Client: What is the target, and where does the binder sit?

Consultant: It is a bacterial anti-sigma factor antagonist. The site is mostly helical, with a hydrophobic patch bordered by polar and charged residues.

Client: The target sequence is: MIRIEHRTLGDVHILDIEGRITIGEGTLHFREAVHRVIQQGGRNVLLNLAGVTHMDSSGIGELVSAYTAVGNRGGRLKLLHVPPRVREVLTITKLATVFEAFDDEAAAVESFR

My starting 80-residue minibinder is: MNKALDLLFQIFFDALPEDDKEGKEILREVYKKYKKSKSKEEFIEYVKKKIDELKKEEEDDKIDLLIGYLQAILIIAKQQ

Computed backbone of the complex, before any changes:
């Protein structure tokens, strides 16, 4: 089960994600939330992963797709509170060189300026 | 040979929808080109062409997903 809350701080769109980003409902709901931000004209997207309990290969794939979808519209997608298991996968695949990640929300929001 | 890219290709292949046989075949062909390219520039140019070809098709969630994967591969390949 996945829950996603969308909030804004200035021109930064923050998605607070709780639960599982896994094949099926999890990745579908995640994809839809990102598409809604893009359709609203959002260009600065911050994914708060603090509440993410599990992410499979499909979840990693959707994370990458979200990054490139936002980038293709001239925006930037950044990560907040990446869980240890997700960070490990990003490191061994070198996706950590693609994503900018933060452990402090204020710092993450400030980085978009 | 870059072990990180081998693993990334495996993750992306597993992440593609099970019923997207065309997308899986495209990713498999890109992986073969990665393994057979004599330089990173040759591989990068191949991937850029694939992305351009896919962008000419009608917008579709499966095609957009694959484009995203190839764009990430491109970013990482440029760092080699």
């Amino acid at each position: 089960m996945i829950r996603i809350e969308h909030r804004t701080l200035g021109d930064v769109h923050i998605l607070d994600i709780e639960g599982r980003i896994t094949i099926g409902e999890g990745t579908l709901h995640f994809r839809e939330a990102v598409h809604r931000v893009i359709q609203q004209g959002g260009r600065n997207v911050l994914l708060n992963l603090a509440g993410v309990t599990h992410m499979d290969s499909s979840g990693i794939g959707e994370l990458v797709s979200a990054y490139t979808a936002v980038g293709n519209r001239g925006g930037r997608l950044k990560l907040l509170h990446v869980p240890p298991r997700v960070r490990e996968v990003l490191t061994i695949t070198k996706l950590a060189t693609v994503f900018e990640a933060f452990d402090d929300e204020a710092a993450a929001v400030e980085s978009f300026r | 040979m870059n072990k990180a890219l081998d693993l990334l290709f495996q993750i992306f292949f597993d992440a593609l929808p099970e019923d997207d046989k065309e997308g899986k075949e495209i990713l498999r062909e890109v992986y073969k080109k990665y393994k057979k390219s004599k330089s990173k520039e040759e591989f990068i140019e191949y991937v850029k062409k694939k992305i351009d070809e896919l962008k000419k098709e009608e917008e579709d969630d499966k095609i957009d997903l694959l484009i995203g994967y190839l764009q990430a591969i491109l970013i990482i390949a440029k760092q080699q």

Consultant: Its first and fourth helices form the interface. All structures and binding effects here are computed estimates that still need experimental testing.

Client: In the binder, Ala4 rests against target Thr93 and Lys94, and Asp64 grazes target Ser65. Which way does p.Ala4Val with p.Asp64Glu push binding?

Consultant: Sharply downward, by prediction. Val4 keeps both contacts and Glu64 pairs with target Arg73, but binder Leu8 and Ile11 lose target Thr93 and Ser57, respectively. The first helix may shift, though neither substitution is isolated.

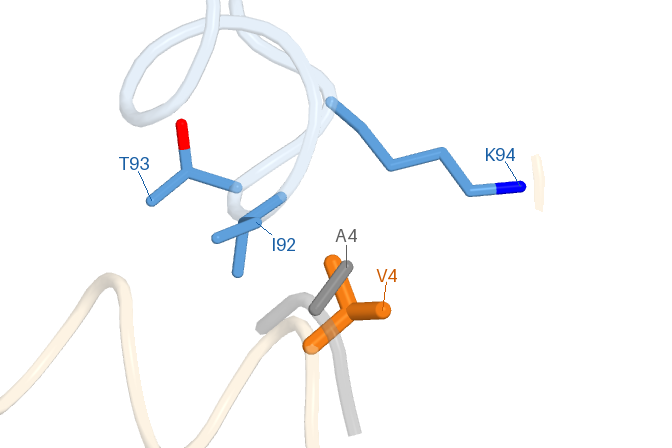
Binder p.Ala4Val beside target Ile92, Thr93 and Lys94, with the old side chain gray, the new orange and target residues blue. Here and below, any dashes link polar atoms that lie close in one sampled model; a bond that most other predictions lack is treated as absent in the text.

Client: Phe12 packs against target Val64, while Ala72 brushes target Val64, Thr68 and Leu95. Is p.Phe12Leu with p.Ala72Tyr worth synthesizing for tighter binding?

Consultant: No, it is predicted to bind far worse. No reliable pose emerges. Tyrosine may be too bulky here, but either substitution could be responsible.

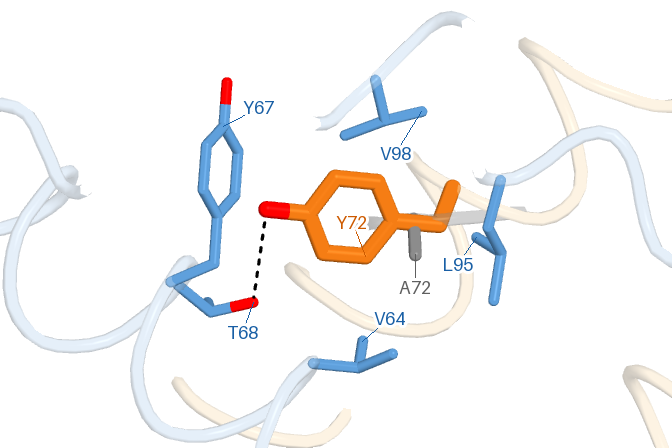
Binder p.Ala72Tyr with target Val64, Tyr67, Thr68, Leu95 and Val98.

Client: Ile76 contacts target Lys94, Leu95 and Val98. True or false: p.Ile76Val strengthens binding.

Consultant: False; predicted binding weakens. Val76 retains only target Lys94. One carbon shorter, it apparently cannot reach the two hydrophobic residues.

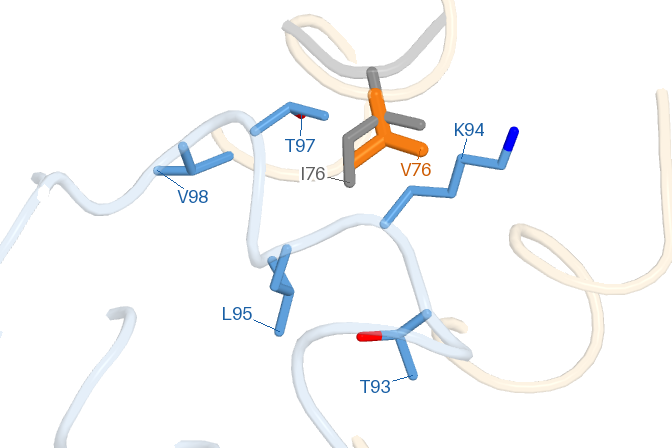
Binder p.Ile76Val with target Lys94, Leu95 and Val98.

Client: Tyr69 lies against target Gly61, and Ile75 against target Val98. With p.Tyr69Phe and p.Ile75Met, is the complex more or less stable?

Consultant: Less stable, in the model. Phe69 keeps its contact, while Met75 trades target Val98 for Tyr67. Either the missing hydroxyl or methionine's flexibility might explain it.

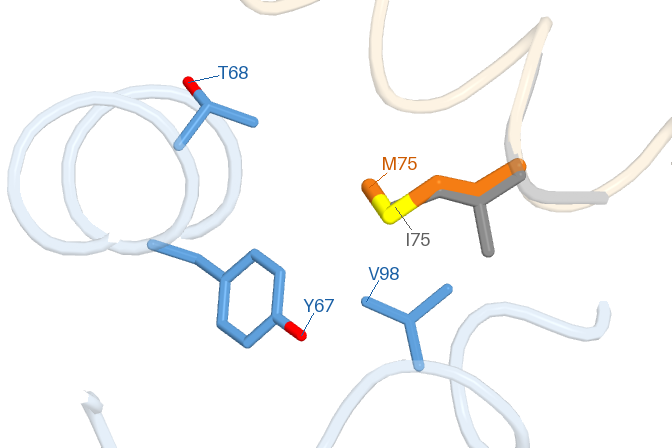
Binder p.Ile75Met with target Tyr67, Thr68 and Val98.

Client: Leu8 packs against target Thr93 and Leu95. True or false: relative to the running best, p.Leu8Lys favors binding when p.Tyr69His also replaces the ring on target Gly61.

Consultant: False; the pair is expected to disfavor it strongly. The binder's placement becomes uncertain. Burying lysine's charge is plausibly costly, though histidine may contribute.

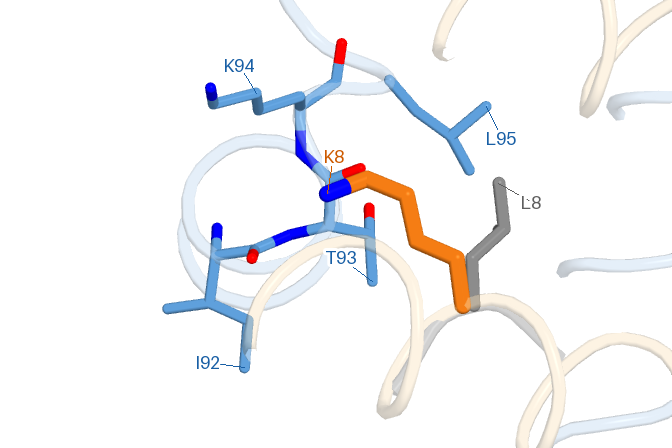
Binder p.Leu8Lys, overlaid on the earlier pose, with target Thr93 and Leu95.

Client: Ala15 lightly touches target Ser57, Ser58 and Gly61. Does p.Ala15Leu improve complementarity?

Consultant: No, computed binding worsens greatly, and no dependable pose remains. Leucine probably lacks room so close to the target's backbone.

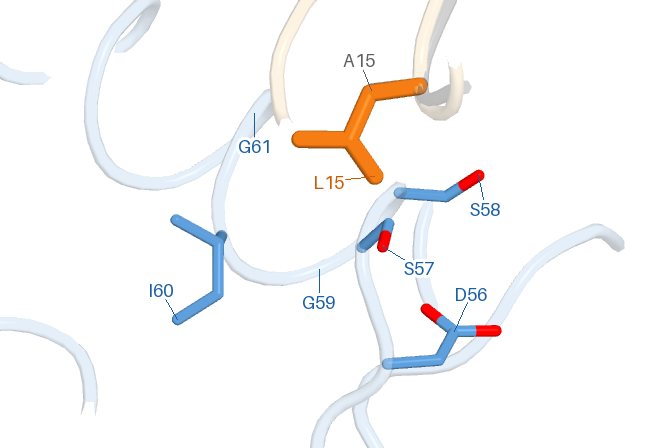
Binder p.Ala15Leu, overlaid on the earlier pose, with target Ser57, Ser58 and Gly61.

Client: Lys36 has no lasting target contact. Where does p.Lys36Glu push binding alongside p.Ile76Val, at the position touching target Lys94, Leu95 and Val98?

Consultant: Downward, the model says. Glu36 makes no contact either, and Val76 again loses target Leu95 and Val98, which likely explains the decline.

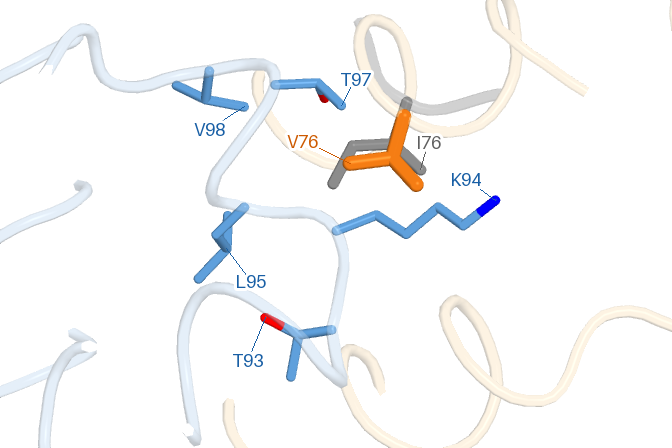
Binder p.Ile76Val with target Lys94, Leu95 and Val98.

Client: Is p.Phe12Leu alone, replacing the ring on target Val64, worth making?

Consultant: No, predicted binding is much weaker. Leu12 only skims target Gly61, and binder Leu8 loses target Thr93. The larger ring seems to help seat the helix.

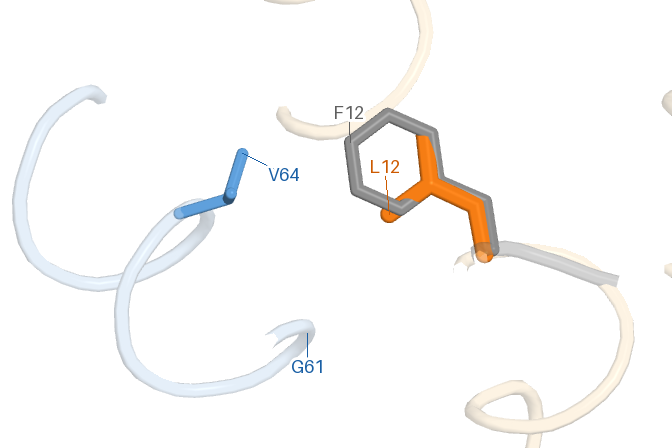
Binder p.Phe12Leu with target Gly61 and Val64.

Client: True or false: p.Asp64Met, where aspartate grazes target Ser65, strengthens binding.

Consultant: False; modelled binding falls steeply. Met64 finds no stable partner. The contacts do not explain so large a loss.

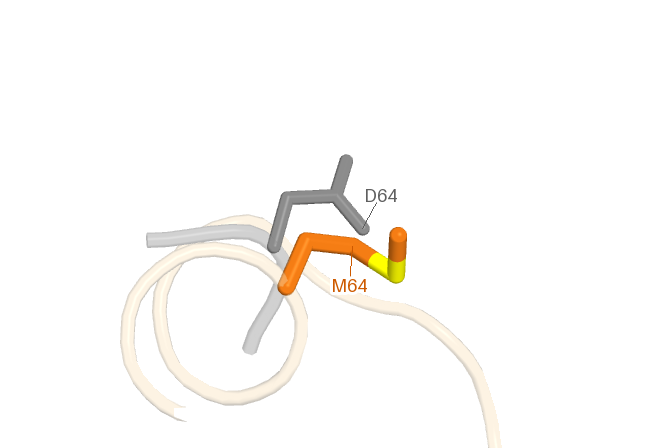
Binder p.Asp64Met, with no target residue near enough to draw.

Client: Asp61 forms a salt bridge with target Arg31, and Tyr69 covers target Gly61. Do p.Asp61Glu and p.Tyr69Gln make the complex more or less stable?

Consultant: Far less stable, by prediction, with no trustworthy pose. Glutamate preserves the charge, so losing the ring is the likelier cause.

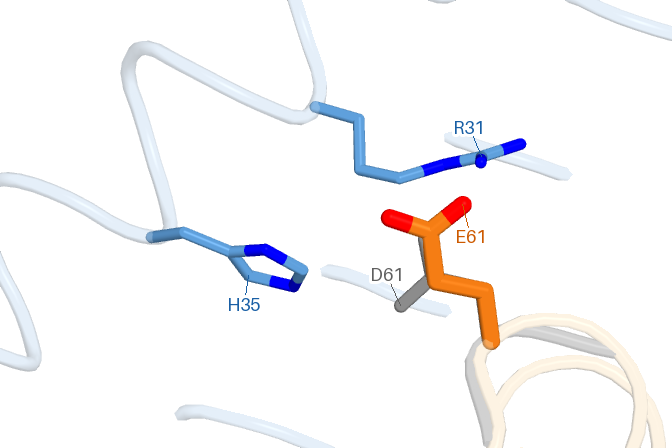
Binder p.Asp61Glu, overlaid on the earlier pose, with target Arg31 and His35.

Client: Asp14 brushes target Ser57 and Ser58, and Asp61 pairs with target Arg31. True or false: p.Asp14Glu with p.Asp61Glu favors binding over the running best.

Consultant: True, as computed, and this variant becomes the running best. Glu14 hydrogen-bonds to target Ser57, while Glu61 maintains the salt bridge. Longer side chains may reach their partners more comfortably, but the credit cannot be divided.

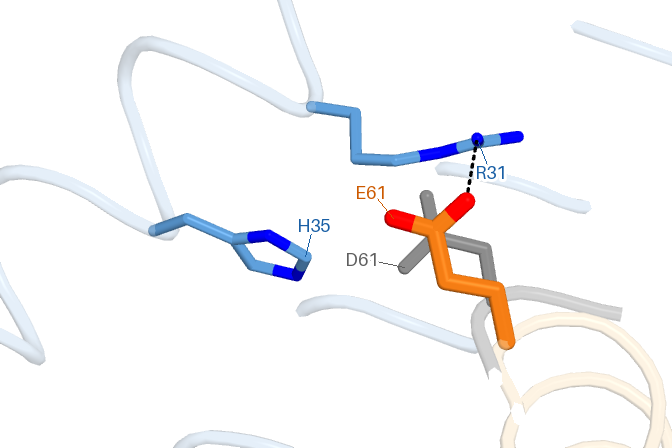
Binder p.Asp61Glu with target Arg31 and His35.

Client: Phe12 and Ile75 contact target Val64 and Val98, respectively. Does p.Phe12Leu with p.Ile75Met improve complementarity?

Consultant: No, predicted binding worsens. Met75 reaches target Tyr67 and Val98, but Leu12 only grazes target Gly61 and Val64. The missing ring could suffice to explain this.

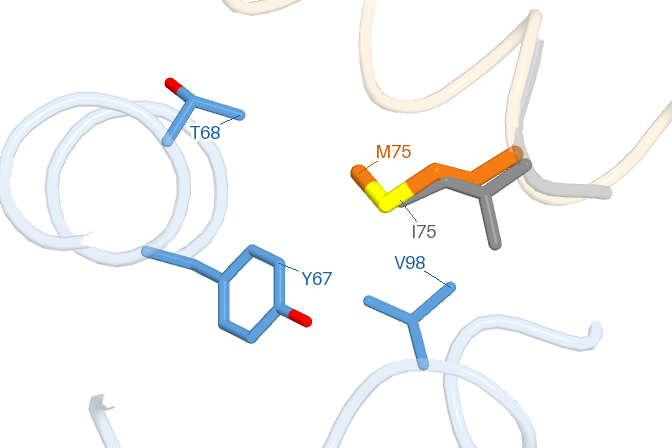
Binder p.Ile75Met with target Tyr67, Thr68 and Val98.

Client: Ala72 sits loosely against target Val64 and Leu95. In which direction does p.Ala72Val push binding?

Consultant: Upward, in the model, so it joins the running best. Val72 and binder Tyr69 both now pack against target Val64, although binder Gln71 loses its hydrogen bond to target Asn72. Two extra methyl groups probably fill a small gap.

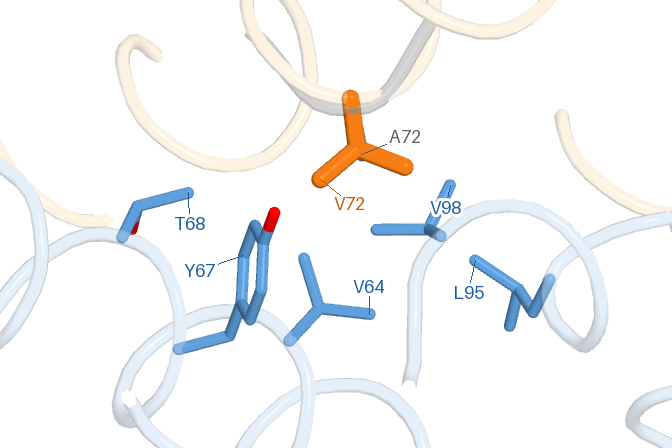
Binder p.Ala72Val with target Val64, Thr68 and Leu95.

Client: Phe12 still rests on target Val64. Is p.Phe12Leu worth synthesizing in this background?

Consultant: No, expect weaker binding. Leu12 makes only glancing contact with target Gly61 and Val64, so Val72 apparently cannot substitute for the ring.

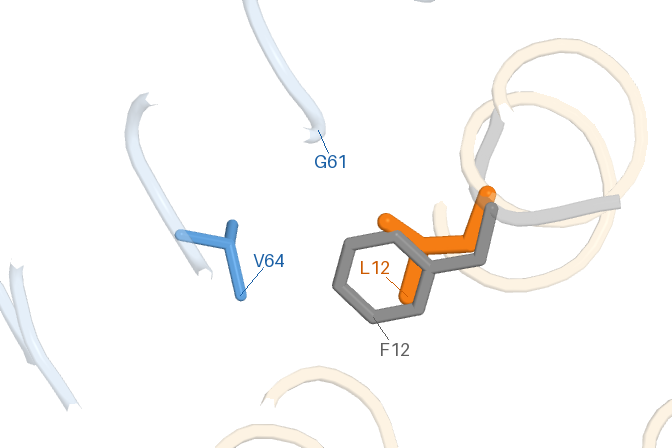
Binder p.Phe12Leu with target Gly61 and Val64.

Client: Glu25 has no persistent target contact. True or false: p.Glu25Arg, together with p.Phe12Leu opposite target Val64, strengthens binding.

Consultant: False; computed binding drops. Arg25 gains no partner and Leu12 again fits loosely, the probable cause.

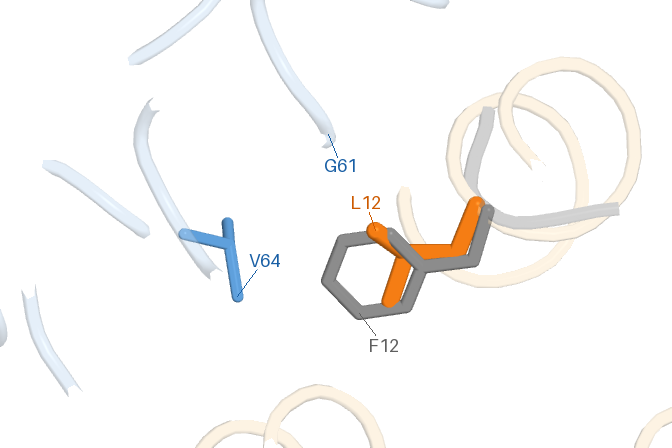
Binder p.Phe12Leu with target Gly61 and Val64.

Client: Glu57, in a loop, makes no steady contact, while Gln79 hydrogen-bonds to target Thr97. How stable is the complex with p.Glu57Lys and p.Gln79Lys?

Consultant: About equally stable, by prediction, so the running best stands. Lys57 stays free, and Lys79 bonds to the backbone of target Thr97, seemingly an even exchange.

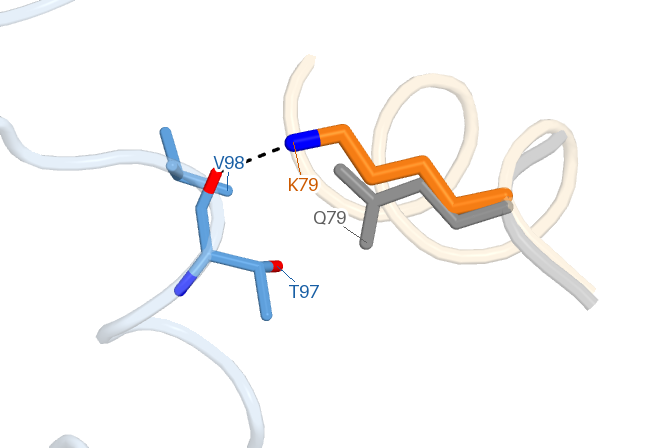
Binder p.Gln79Lys with target Thr97 and Val98.

Client: Leu65 skims target Gly61, Glu62 and Ser65, and Glu25 has no partner. True or false: p.Glu25Arg with p.Leu65Arg favors binding over the running best.

Consultant: True, in the prediction, and both are carried forward. Arg65 forms a salt bridge with target Glu62, though it nears the like-charged target Arg31 and binder Ile75 loses target Val98. Arg25 remains unengaged, so the bridge is the likely, though not isolated, cause.

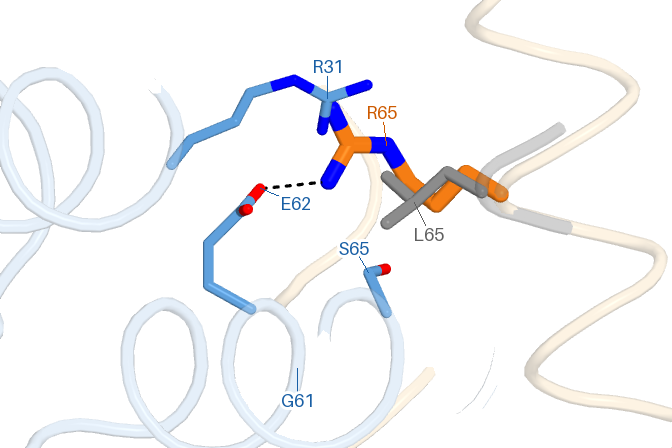
Binder p.Leu65Arg with target Arg31, Glu62 and Ser65.

Client: Neither Glu59, in a loop, nor Asp64 now holds a target contact. Does p.Glu59Pro with p.Asp64Gln improve complementarity?

Consultant: No, predicted binding is essentially unchanged, and neither is kept. Pro59 has no partner and Gln64 just brushes target Asn72, presumably too little to matter.

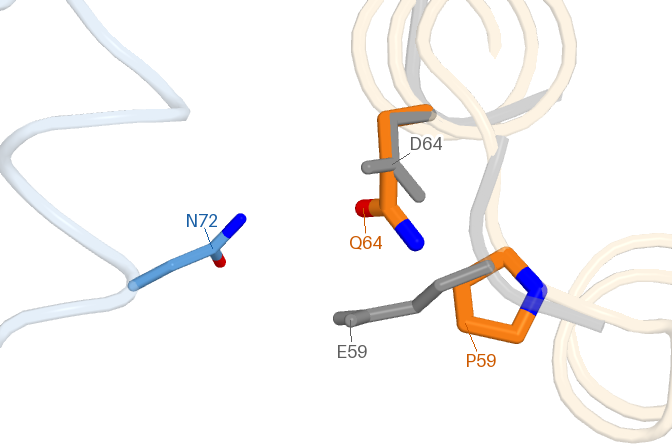
Binder p.Asp64Gln and p.Glu59Pro with target Asn72.

Client: Glu61 pairs with target Arg31, and Arg65 with target Glu62. Which way do p.Glu61Gln and p.Arg65Trp push binding?

Consultant: Downward, as modelled. Gln61 loses contact, and Trp65 leans on target Arg31. That packing apparently cannot replace two salt bridges.

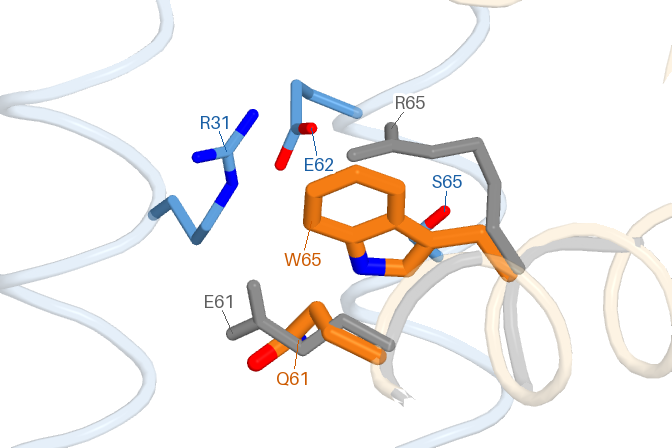
Binder p.Arg65Trp and p.Glu61Gln with target Arg31, Glu62 and Ser65.

Client: Which design is best overall?

Consultant: The one carrying p.Asp14Glu, p.Glu25Arg, p.Asp61Glu, p.Leu65Arg and p.Ala72Val. It is predicted to bind far better than the start, with a confidently modelled interface.

Its sequence is: MNKALDLLFQIFFEALPEDDKEGKRILREVYKKYKKSKSKEEFIEYVKKKIDELKKEEEDEKIDRLIGYLQVILIIAKQQ

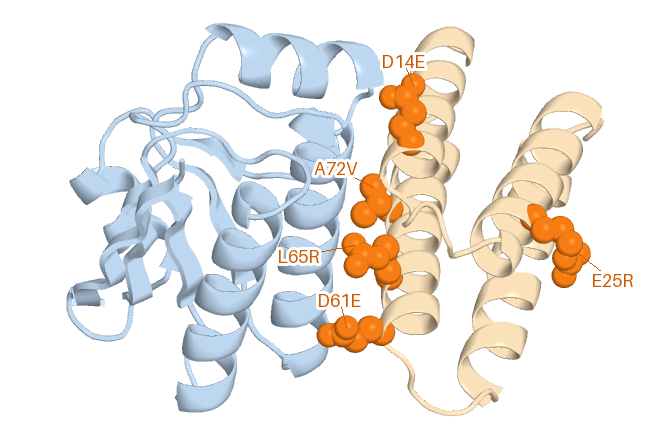
The final complex, with the target pale blue, the binder pale orange and side chains differing from the start as orange spheres.

Client: What does this target want from a binder?

Consultant: The predictions favor closely fitted hydrophobic side chains in the middle: binder Phe12, Tyr69 and Val72 around target Val64, and Leu8 and Ile76 on target Leu95. Binder Ala4, Leu7 and Ile11 extend that surface.

At the edges they favor long polar side chains: binder Glu14 for target Ser57, Glu61 for target Arg31, Arg65 for target Glu62, and glutamine or lysine at 79 for target Thr97.

They argue against shrinking binder Phe12 or Ile76, enlarging Ala15 to leucine, or placing methionine at 64. With less certainty, because the substitutions come in pairs, they also discourage lysine at 8, tyrosine at 72, replacing Tyr69 and removing the two salt bridges.